Antibody substitutions against a Treponema RelE/ParE family toxin

The target is a type II toxin-antitoxin system toxin of the RelE/ParE family, from Treponema, and the sequence used may be a single domain of it. The binder is an antibody Fv, with its heavy and light chains each numbered sequentially rather than by an antibody scheme. All structures and binding effects described here are computed, and none is measured.

Target sequence: MEVEKKIHADFFKTEQNNEPVRDFLKALSPEDKKSVGADIMAVEMSWPIGYPMVRKLDTDLWEVRTGISDKRIGRIMFTVSGNTMILLDLFDNCVVE

Starting design: VH: QVQLVQSGSEVKKPGASVKVSCKASGYDLTRSVISWVRQAPGQGLEWMGWIFARLYEYKYGNNLQGRVTVTTDTSTATAYMEVRSLTSDDTAVYYCARSPGPPSPFQLDVWGQGTLVTVSS VL: DVVMTQSPLSLPVTLGQPASISCRSSQSLEDDFGNLKLNWFQQRPGQSPRRLIYKASNRASGVPDRFSGSGSGTTFTLKISRVEAEDVGIYYCMQFIEHPLTFGQGTKVEIK

Computed backbone of the complex, before any changes:
């Protein structure tokens, strides 16, 4: 039996047809791209989920946190509309200990 | 099969430190939360802390925050818990337990066999 | 901290009879999505704990269907429909709505 996703990720498109999250993913190394993709898929498979992987930022606004190389955390902002996880934008930053 | 195997029992004097290891097999240690729980003789369970190596994130229990450090070594698939400045009140069996990362953090679905730490003069 | 209170603390039972264990929390264990952040664990004599029930009512893999969990808000119940000898041990509830994670005091189930 095929396992079904709870929600389906899609990339936000700007009016100029840019997709900031897609472009970020394309720029990652193959290893980091696979790791970030797995984290997005974990949200798709099991939504709703929360801390530590997903933080609520505001009404209908969340971030999924994903570890990438060089001790960086990718923070991908998303909203959920129906059963679509719309990947809006992203930041990355070094881990502060 | 998923398995957590802990280091052997230890006897310590007050004021010493102890570092308990927890070796994971059958899954990727970095993609799950590893929790530490202790149980004093004849007593209940007390959560001590957890680490999620993939996100470089950790939390500790309130009573132990200053004395406990949790870490991982991904090259050996091993988690560690260190308790410093031991007192006799720290005599307990210490367990590591896995909690799968998303979707099910903090679930404690697989437990290690436990490590008895005895603190006596 | 969220305080978890179990009752009874000691539960002698007759084989084949039902058993019921209560767990009460000092605050609601329901998250923004309606998930109940409470698990039940069993610790048989001399063994590590094992997870029985997750998110209040879901049986973990390999747990017999004589175990069931229910509850909402601040009050939760673990039931064993017909107690077997292997069910002897201590049962703990644990909340994971807030840090620190906290357990109930435990309920010792014994055959009388």
């Amino acid at each position: 039996m095929e396992v079904e996703k709870k929600i389906h990720a899609d990339f936000f498109k700007t009016e100029q047809n840019n997709e900031p999250v897609r472009d970020f993913l394309k720029a990652l190394s193959p290893e980091d791209k696979k790791s970030v993709g797995a984290d997005i898929m974990a949200v798709e498979m099991s939504w709703p989920i929360g801390y530590p992987m997903v933080r609520k930022l505001d009404t209908d606004l969340w971030e999924v946190r994903t570890g990438i190389s060089d001790k960086r955390i990718g923070r991908i902002m998303f909203t959920v509309s129906g059963n679509t996880m719309i990947l809006l934008d992203l930041f990355d930053n070094c881990v502060v200990e | 099969q998923v398995q957590l195997v802990q280091s052997g029992s230890e006897v310590k004097k007050p004021g010493a430190s102890v570092k308990v290891s927890c070796k994971a097999s059958g899954y990727d240690l970095t993609r799950s939360v590893i929790s530490w729980v202790r149980q004093a003789p004849g007593q209940g369970l007390e959560w001590m802390g957890w680490i999620f190596a993939r996100l470089y994130e950790y939390k500790y229990g309130n009573n132990l925050q200053g004395r406990v450090t949790v870490t991982t070594d991904t090259s050996t698939a091993t988690a560690y818990m260190e308790v410093r400045s031991l007192t006799s009140d720290d005599t307990a069996v210490y367990y590591c337990a896995r909690s799968p990362g998303p979707p099910s953090p903090f679930q404690l679905d697989v437990w290690g066999q436990g490590t008895l730490v005895t603190v006596s003069s | 901290d969220v305080v978890m209170t179990q009752s009874p603390l000691s539960l002698p039972v007759t084989l084949g009879q039902p058993a019921s264990i209560s767990c009460r929390s000092s605050q609601s264990l329901e998250d923004d999505f309606g998930n109940l952040k409470l698990n039940w664990f069993q610790q048989r004599p001399g063994q590590s704990p094992r997870r029985l029930i997750y998110k209040a009512s879901n049986r973990a893999s390999g747990v017999p269907d004589r175990f069931s969990g229910s509850g909402s808000g601040t009050t939760f119940t673990l039931k064993i429909s017909r107690v077997e000898a292997e069910d002897v041990g201590i049962y703990y509830c644990m909340q994971f709505i807030e840090h620190p994670l906290t357990f109930g005091q435990g309920t010792k189930v014994e055959i009388k």

The site on the target spans a helix bearing S35, A38, D39, A42 and S46, a loop bearing I49, Y51, P52 and M53, and strand residues R65, T66, G67 and I73, with loop residues K71 and V96 nearby. It therefore offers both charged groups and nonpolar surface. The starting antibody meets it mainly through the heavy chain's CDR loops.

1. The first design makes the substitution heavy E57Y in CDR-H2. The glutamate forms a salt bridge with target R65, and it both hydrogen-bonds to and packs against target Y51. This design is expected to be a much weaker binder than the start, which remains the best design so far. No reliable bound arrangement emerges, so the tyrosine's contacts cannot be described. A likely reason is that a neutral, bulkier side chain cannot replace a carboxylate that pairs with the arginine while also engaging the target's tyrosine.

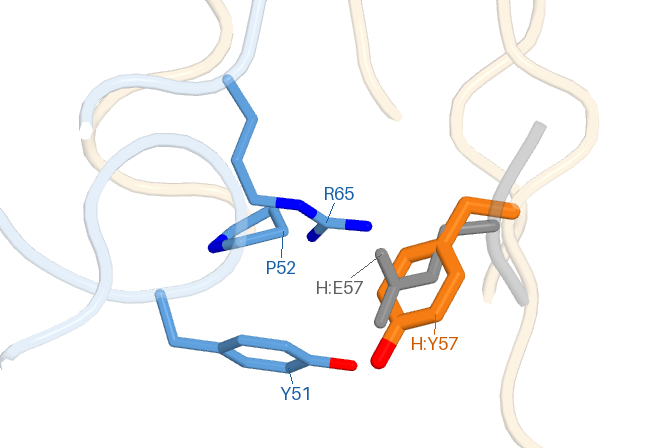
Heavy E57Y, laid onto the earlier design's pose, near target Y51, P52 and R65, with the old side chain gray, the new one orange and target residues blue. Only one of the repeated predictions is pictured each time, with dashes for its possible hydrogen bonds; the discussion ignores those that don't recur across predictions.

2. Heavy R31Y, in CDR-H1, replaces an arginine that forms a salt bridge with target D39. The result is a better predicted binder, and the substitution is carried forward. The tyrosine makes no consistent contact with the target in this model, so the contacts do not explain the gain. Heavy R54 also pairs with target D39 in the starting design, which may make the charge at heavy 31 dispensable.

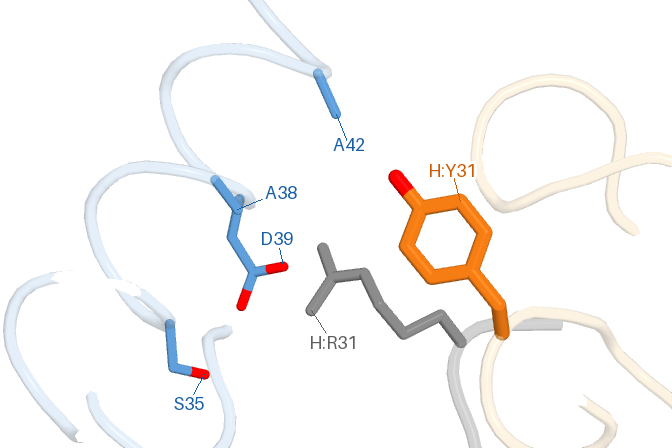
Heavy R31Y with target S35, A38, D39 and A42.

3. Light N35F puts an aromatic ring in CDR-L1, where the asparagine has no lasting contact with the target. Predicted binding is about the same as for the best design so far, and the substitution is not kept. The phenylalanine packs against target P48, while heavy W50 loses its packing on target P52. The two changes may offset each other, or neither may matter much.

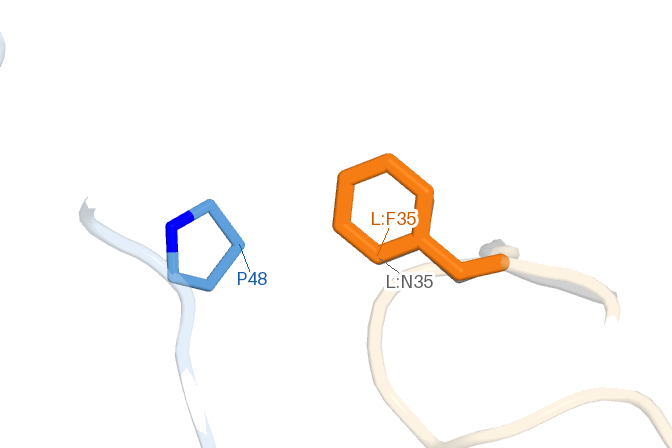
Light N35F with target P48.

4. Light H99G removes a CDR-L3 side chain that packs against target Y51. The design is a much poorer predicted binder and is set aside. The complex cannot be modelled with confidence. Glycine leaves nothing to rest against the tyrosine ring and also makes the backbone more flexible, and either effect could account for the loss.

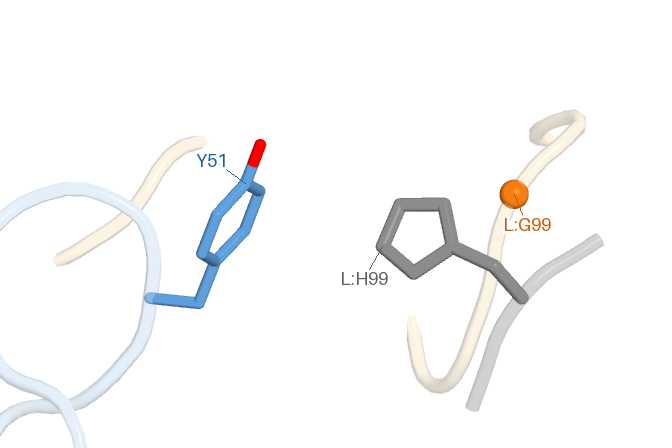
Light H99G with target Y51.

5. In CDR-H1, heavy D28S removes the charge from a position that does not steadily touch the target. Binding is expected to be essentially unchanged, so the aspartate stays. The serine makes no contact either. Elsewhere, heavy Y31 now hydrogen-bonds to target D39 and packs on M53, while heavy Y56 loses contact with target V95 and heavy P103 with target I49. These shifts appear to have little net effect.

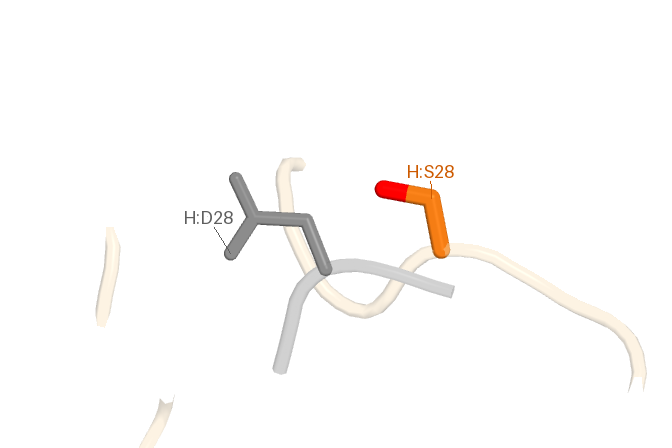
Heavy D28S, with no target residue close enough to be drawn.

6. This design combines heavy G101A in CDR-H3 with light H99G. The heavy glycine has no regular target contact, and the light histidine lies against target Y51. The pair is expected to be a weaker binder than the best design so far, and neither substitution is kept. Neither new residue holds a contact with the target. Heavy P102 gains packing on target A42, and heavy P103 loses it on target S46 and I49. Design 4 points to the missing histidine as the likely cause. The drop is smaller here, which suggests that the alanine may compensate in part.

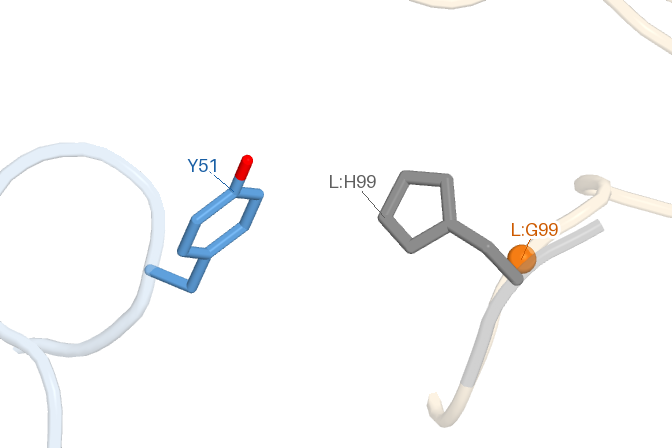
Light H99G with target Y51, in the design that also carries heavy G101A.

7. Light F33H in CDR-L1 is made together with light P100L in CDR-L3. The phenylalanine packs on target W47 and P48, whereas the proline has no steady contact. The combination is expected to be a stronger binder and becomes the best design so far. Neither new side chain touches the target consistently. Heavy Y31, however, gains a hydrogen bond to target D39 and packing on A42 and M53, while heavy W50 loses contact with target P52. The gain may be indirect, through a shift in how the antibody sits, although similar contacts of heavy Y31 bring no benefit in design 5. Neither substitution can be credited alone.

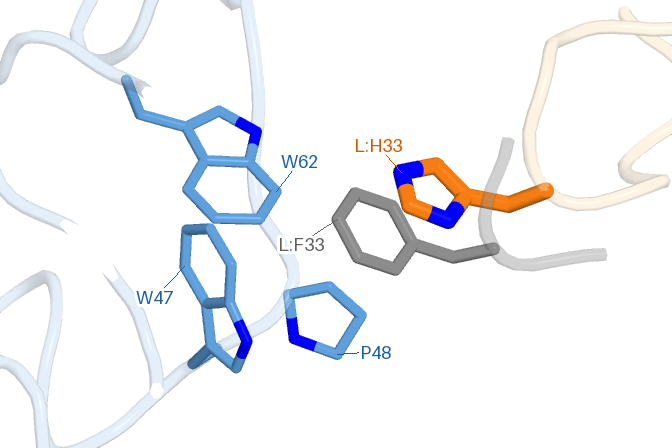
Light F33H with target W47, P48 and W62.

8. Heavy S32D in CDR-H1, heavy R54H in CDR-H2 and light K37L in CDR-L1 are made at once. The arginine forms a salt bridge with target D39 and hydrogen-bonds to the side chain and backbone of target S35, while the serine and lysine have no persistent contacts. This is a better predicted binder, and all three are carried forward. Heavy H54 hydrogen-bonds to and packs on target D39, and heavy E57 gains packing on target R65. Heavy D32 and light L37 stay out of steady contact. Both original arginine partners of target D39 are now gone, so hydrogen bonding appears to serve this aspartate adequately. Which substitution produces the gain is unresolved.

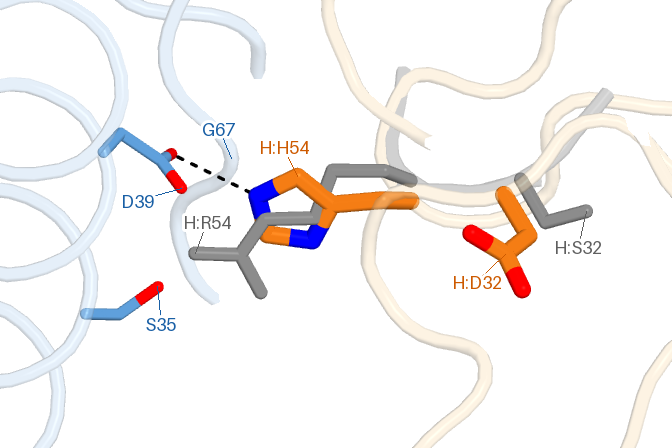
Heavy R54H and heavy S32D with target S35, D39 and G67.

9. Heavy Y31E revisits CDR-H1. By now the tyrosine hydrogen-bonds to the side chain of target D39 and the backbone of A38 and D39, and it packs on D39, A42 and M53. With glutamate here, the design is expected to be a much weaker binder, and the tyrosine is retained. The new carboxylate sits close to target D39, and the ring's contacts vanish. Heavy E57 also loses packing on target R65. New contacts from heavy Y56 to the backbone of target I68 and from light H33 to target P48 do not make up the difference. Charge repulsion, added to the lost packing, is the likely reason.

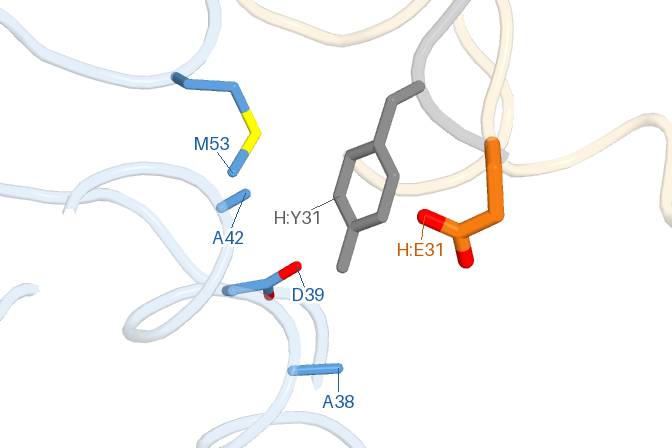
Heavy Y31E with target A38, D39, A42 and M53.

10. Heavy L55I swaps one aliphatic isomer for another in CDR-H2, where the leucine packs on target M53, R65, T66 and I73. The design is a comparable predicted binder, and leucine stays. Isoleucine keeps contact with target R65 and T66 but not M53 or I73. Heavy Y56 trades target V96 for V95, and the packing of heavy E57 moves from target R65 to P52. The position seems to accept different branching in a nonpolar side chain of the same size.

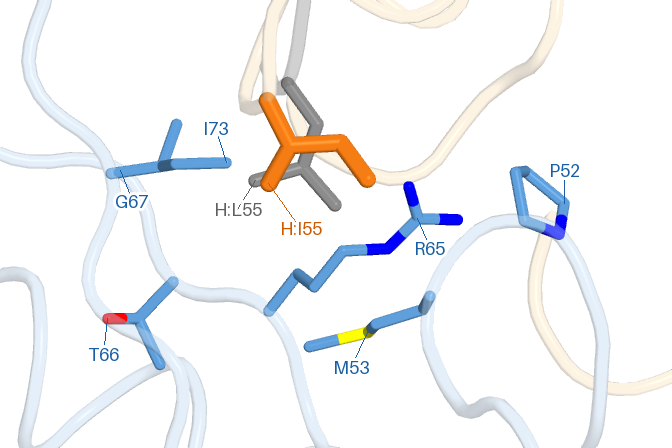
Heavy L55I with target P52, M53, R65, T66, G67 and I73.

11. Light H99V places a small branched side chain where the histidine rests against target Y51. The outcome is a poorer predicted binder, so the substitution is dropped. Valine still packs on target Y51, and heavy E57 loses its packing on target R65. Taken with the glycine designs, this suggests that merely touching the tyrosine is not enough, and that the flat, polar imidazole ring suits the position better.

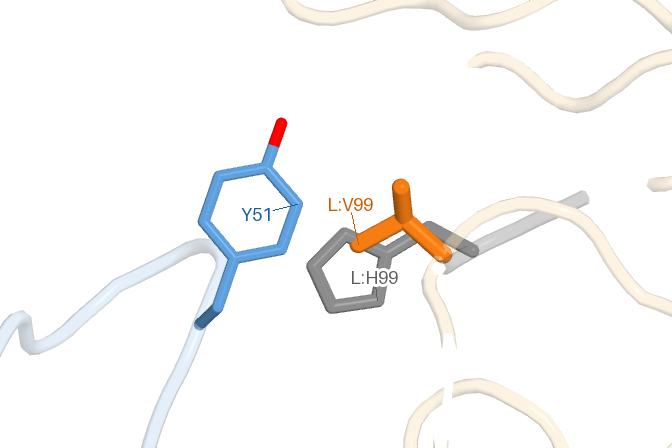
Light H99V with target Y51.

12. Heavy L55F in CDR-H2 is paired with heavy P103K in CDR-H3. The leucine contacts target M53, R65, T66 and I73, while the proline only grazes target S46 and I49. This design is expected to be a much weaker binder than the best design so far, and both substitutions are discarded. Phenylalanine keeps the leucine's contacts except for target I73, and lysine hydrogen-bonds to the backbone of target S46. Heavy F52 loses packing on target M53, as does heavy E57 on target R65. The larger ring may crowd its neighbours, or removing proline may loosen CDR-H3, but these effects cannot be separated here.

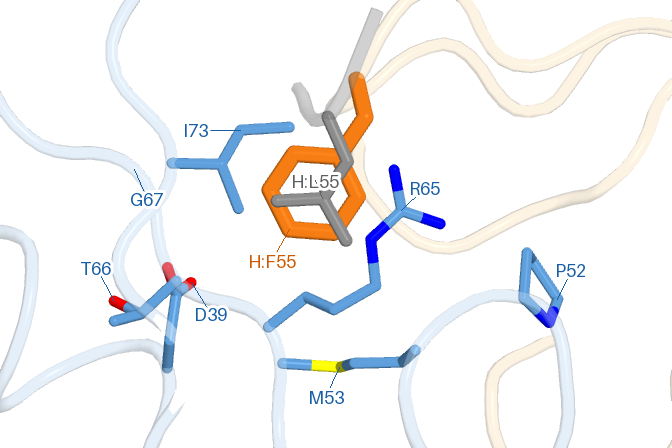
Heavy L55F with target D39, P52, M53, R65, T66, G67 and I73.

13. Heavy Y56S shortens a CDR-H2 side chain that lies across target K71, I73 and V96. A weaker binder is expected, and the tyrosine remains. Serine makes only glancing contact with target V96 and E97. Its neighbours also lose packing, heavy L55 on target M53 and T66 and heavy E57 on target R65. The large ring probably both covers this largely nonpolar patch and helps hold the rest of the loop against the target.

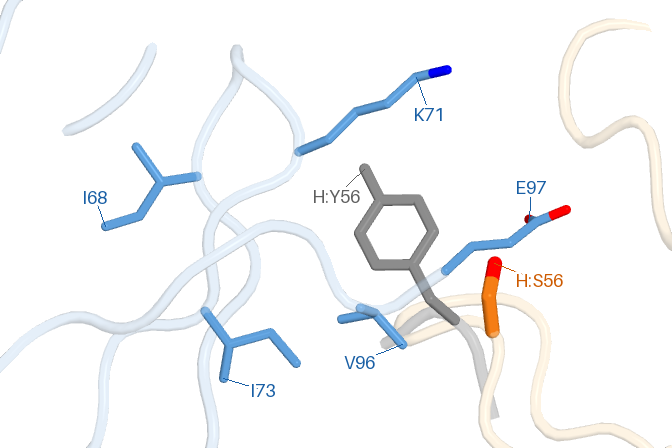
Heavy Y56S with target I68, K71, I73, V96 and E97.

14. Heavy G101A is now made alone, adding a methyl group at a CDR-H3 position where glycine has no steady contact. The design is a better predicted binder and takes over as the best design so far. The alanine packs on target P52, with no other change in contacts. The methyl group probably fills a small gap beside the proline ring and may also stiffen the loop. In design 6, the accompanying light H99G may have masked this benefit.

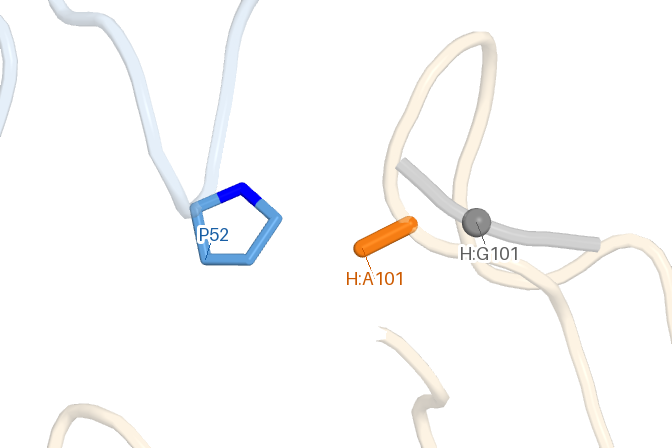
Heavy G101A with target P52.

15. Heavy P105W introduces a large aromatic side chain in CDR-H3, in place of a proline that packs on target Y51 and P52. It is expected to be a weaker binder and is not carried forward. Tryptophan reaches target I49, Y51, P52 and M53 and hydrogen-bonds to the backbone of Y51. However, heavy A101 loses target P52, heavy P102 loses target M53, and the packing of heavy E57 shifts from target R65 to P52. The indole seems to win its contacts by displacing its neighbours, and the loop may also miss the rigidity of proline.

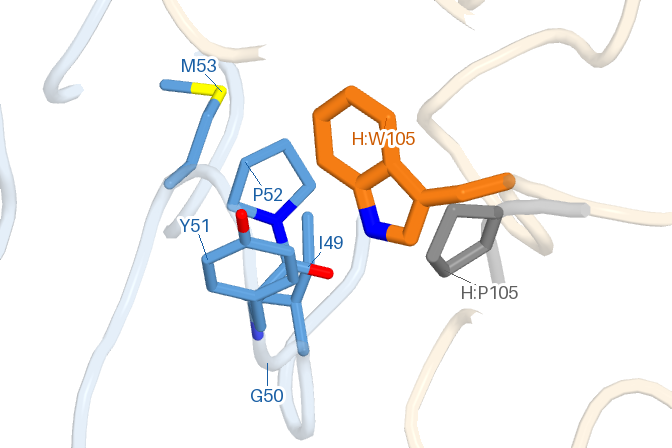
Heavy P105W with target I49, G50, Y51, P52 and M53.

16. Heavy V33I lengthens a CDR-H1 side chain that makes no consistent target contact. Predicted binding hardly changes, and valine is kept. Isoleucine reaches target P52, while heavy E57 loses packing on target R65. Target P52 is already well covered by heavy F52, A101 and P105, so further contact may add little.

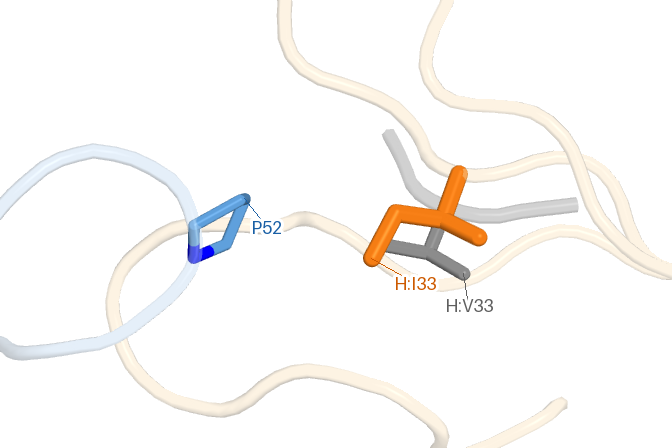
Heavy V33I with target P52.

The best design overall is design 14, which carries heavy R31Y, S32D, R54H and G101A and light F33H, K37L and P100L. It is expected to be a much stronger binder than the start, and its interface is modelled with confidence.

Final design: VH: QVQLVQSGSEVKKPGASVKVSCKASGYDLTYDVISWVRQAPGQGLEWMGWIFAHLYEYKYGNNLQGRVTVTTDTSTATAYMEVRSLTSDDTAVYYCARSPAPPSPFQLDVWGQGTLVTVSS VL: DVVMTQSPLSLPVTLGQPASISCRSSQSLEDDHGNLLLNWFQQRPGQSPRRLIYKASNRASGVPDRFSGSGSGTTFTLKISRVEAEDVGIYYCMQFIEHLLTFGQGTKVEIK

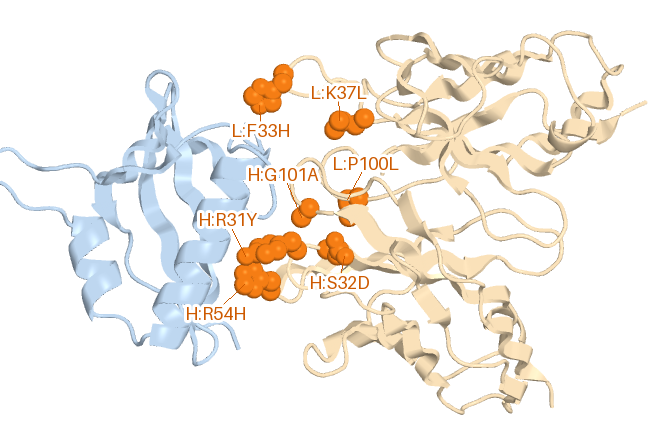
The whole final complex, with the target pale blue, the binder pale orange and the side chains that differ from the start as orange spheres.

The predictions favor a binder that closely surrounds target Y51, P52 and M53 with rings and compact nonpolar side chains. Heavy W50, heavy F106 and light H99 pack on target Y51, with histidine preferred over valine or glycine at light 99. Heavy F52, A101, P102 and P105 complete the cover of this loop, where alanine is favored over glycine at heavy 101 and proline over tryptophan at heavy 105. On the strand side, the models favor glutamate at heavy 57 to bridge target Y51 and R65, leucine or isoleucine at heavy 55, and a large ring at heavy 56 over target K71, I73 and V96. At target D39, they favor side chains that both hydrogen-bond and pack, as heavy Y31 and H54 do, with no need for a salt bridge.

The predictions argue against an acidic residue at heavy 31 beside target D39, against trading heavy E57 for tyrosine, against shrinking heavy Y56 or light H99, and against combining heavy L55F with P103K. They also give little reason to add bulk simply to gain contacts, especially where it displaces neighbours that already fit.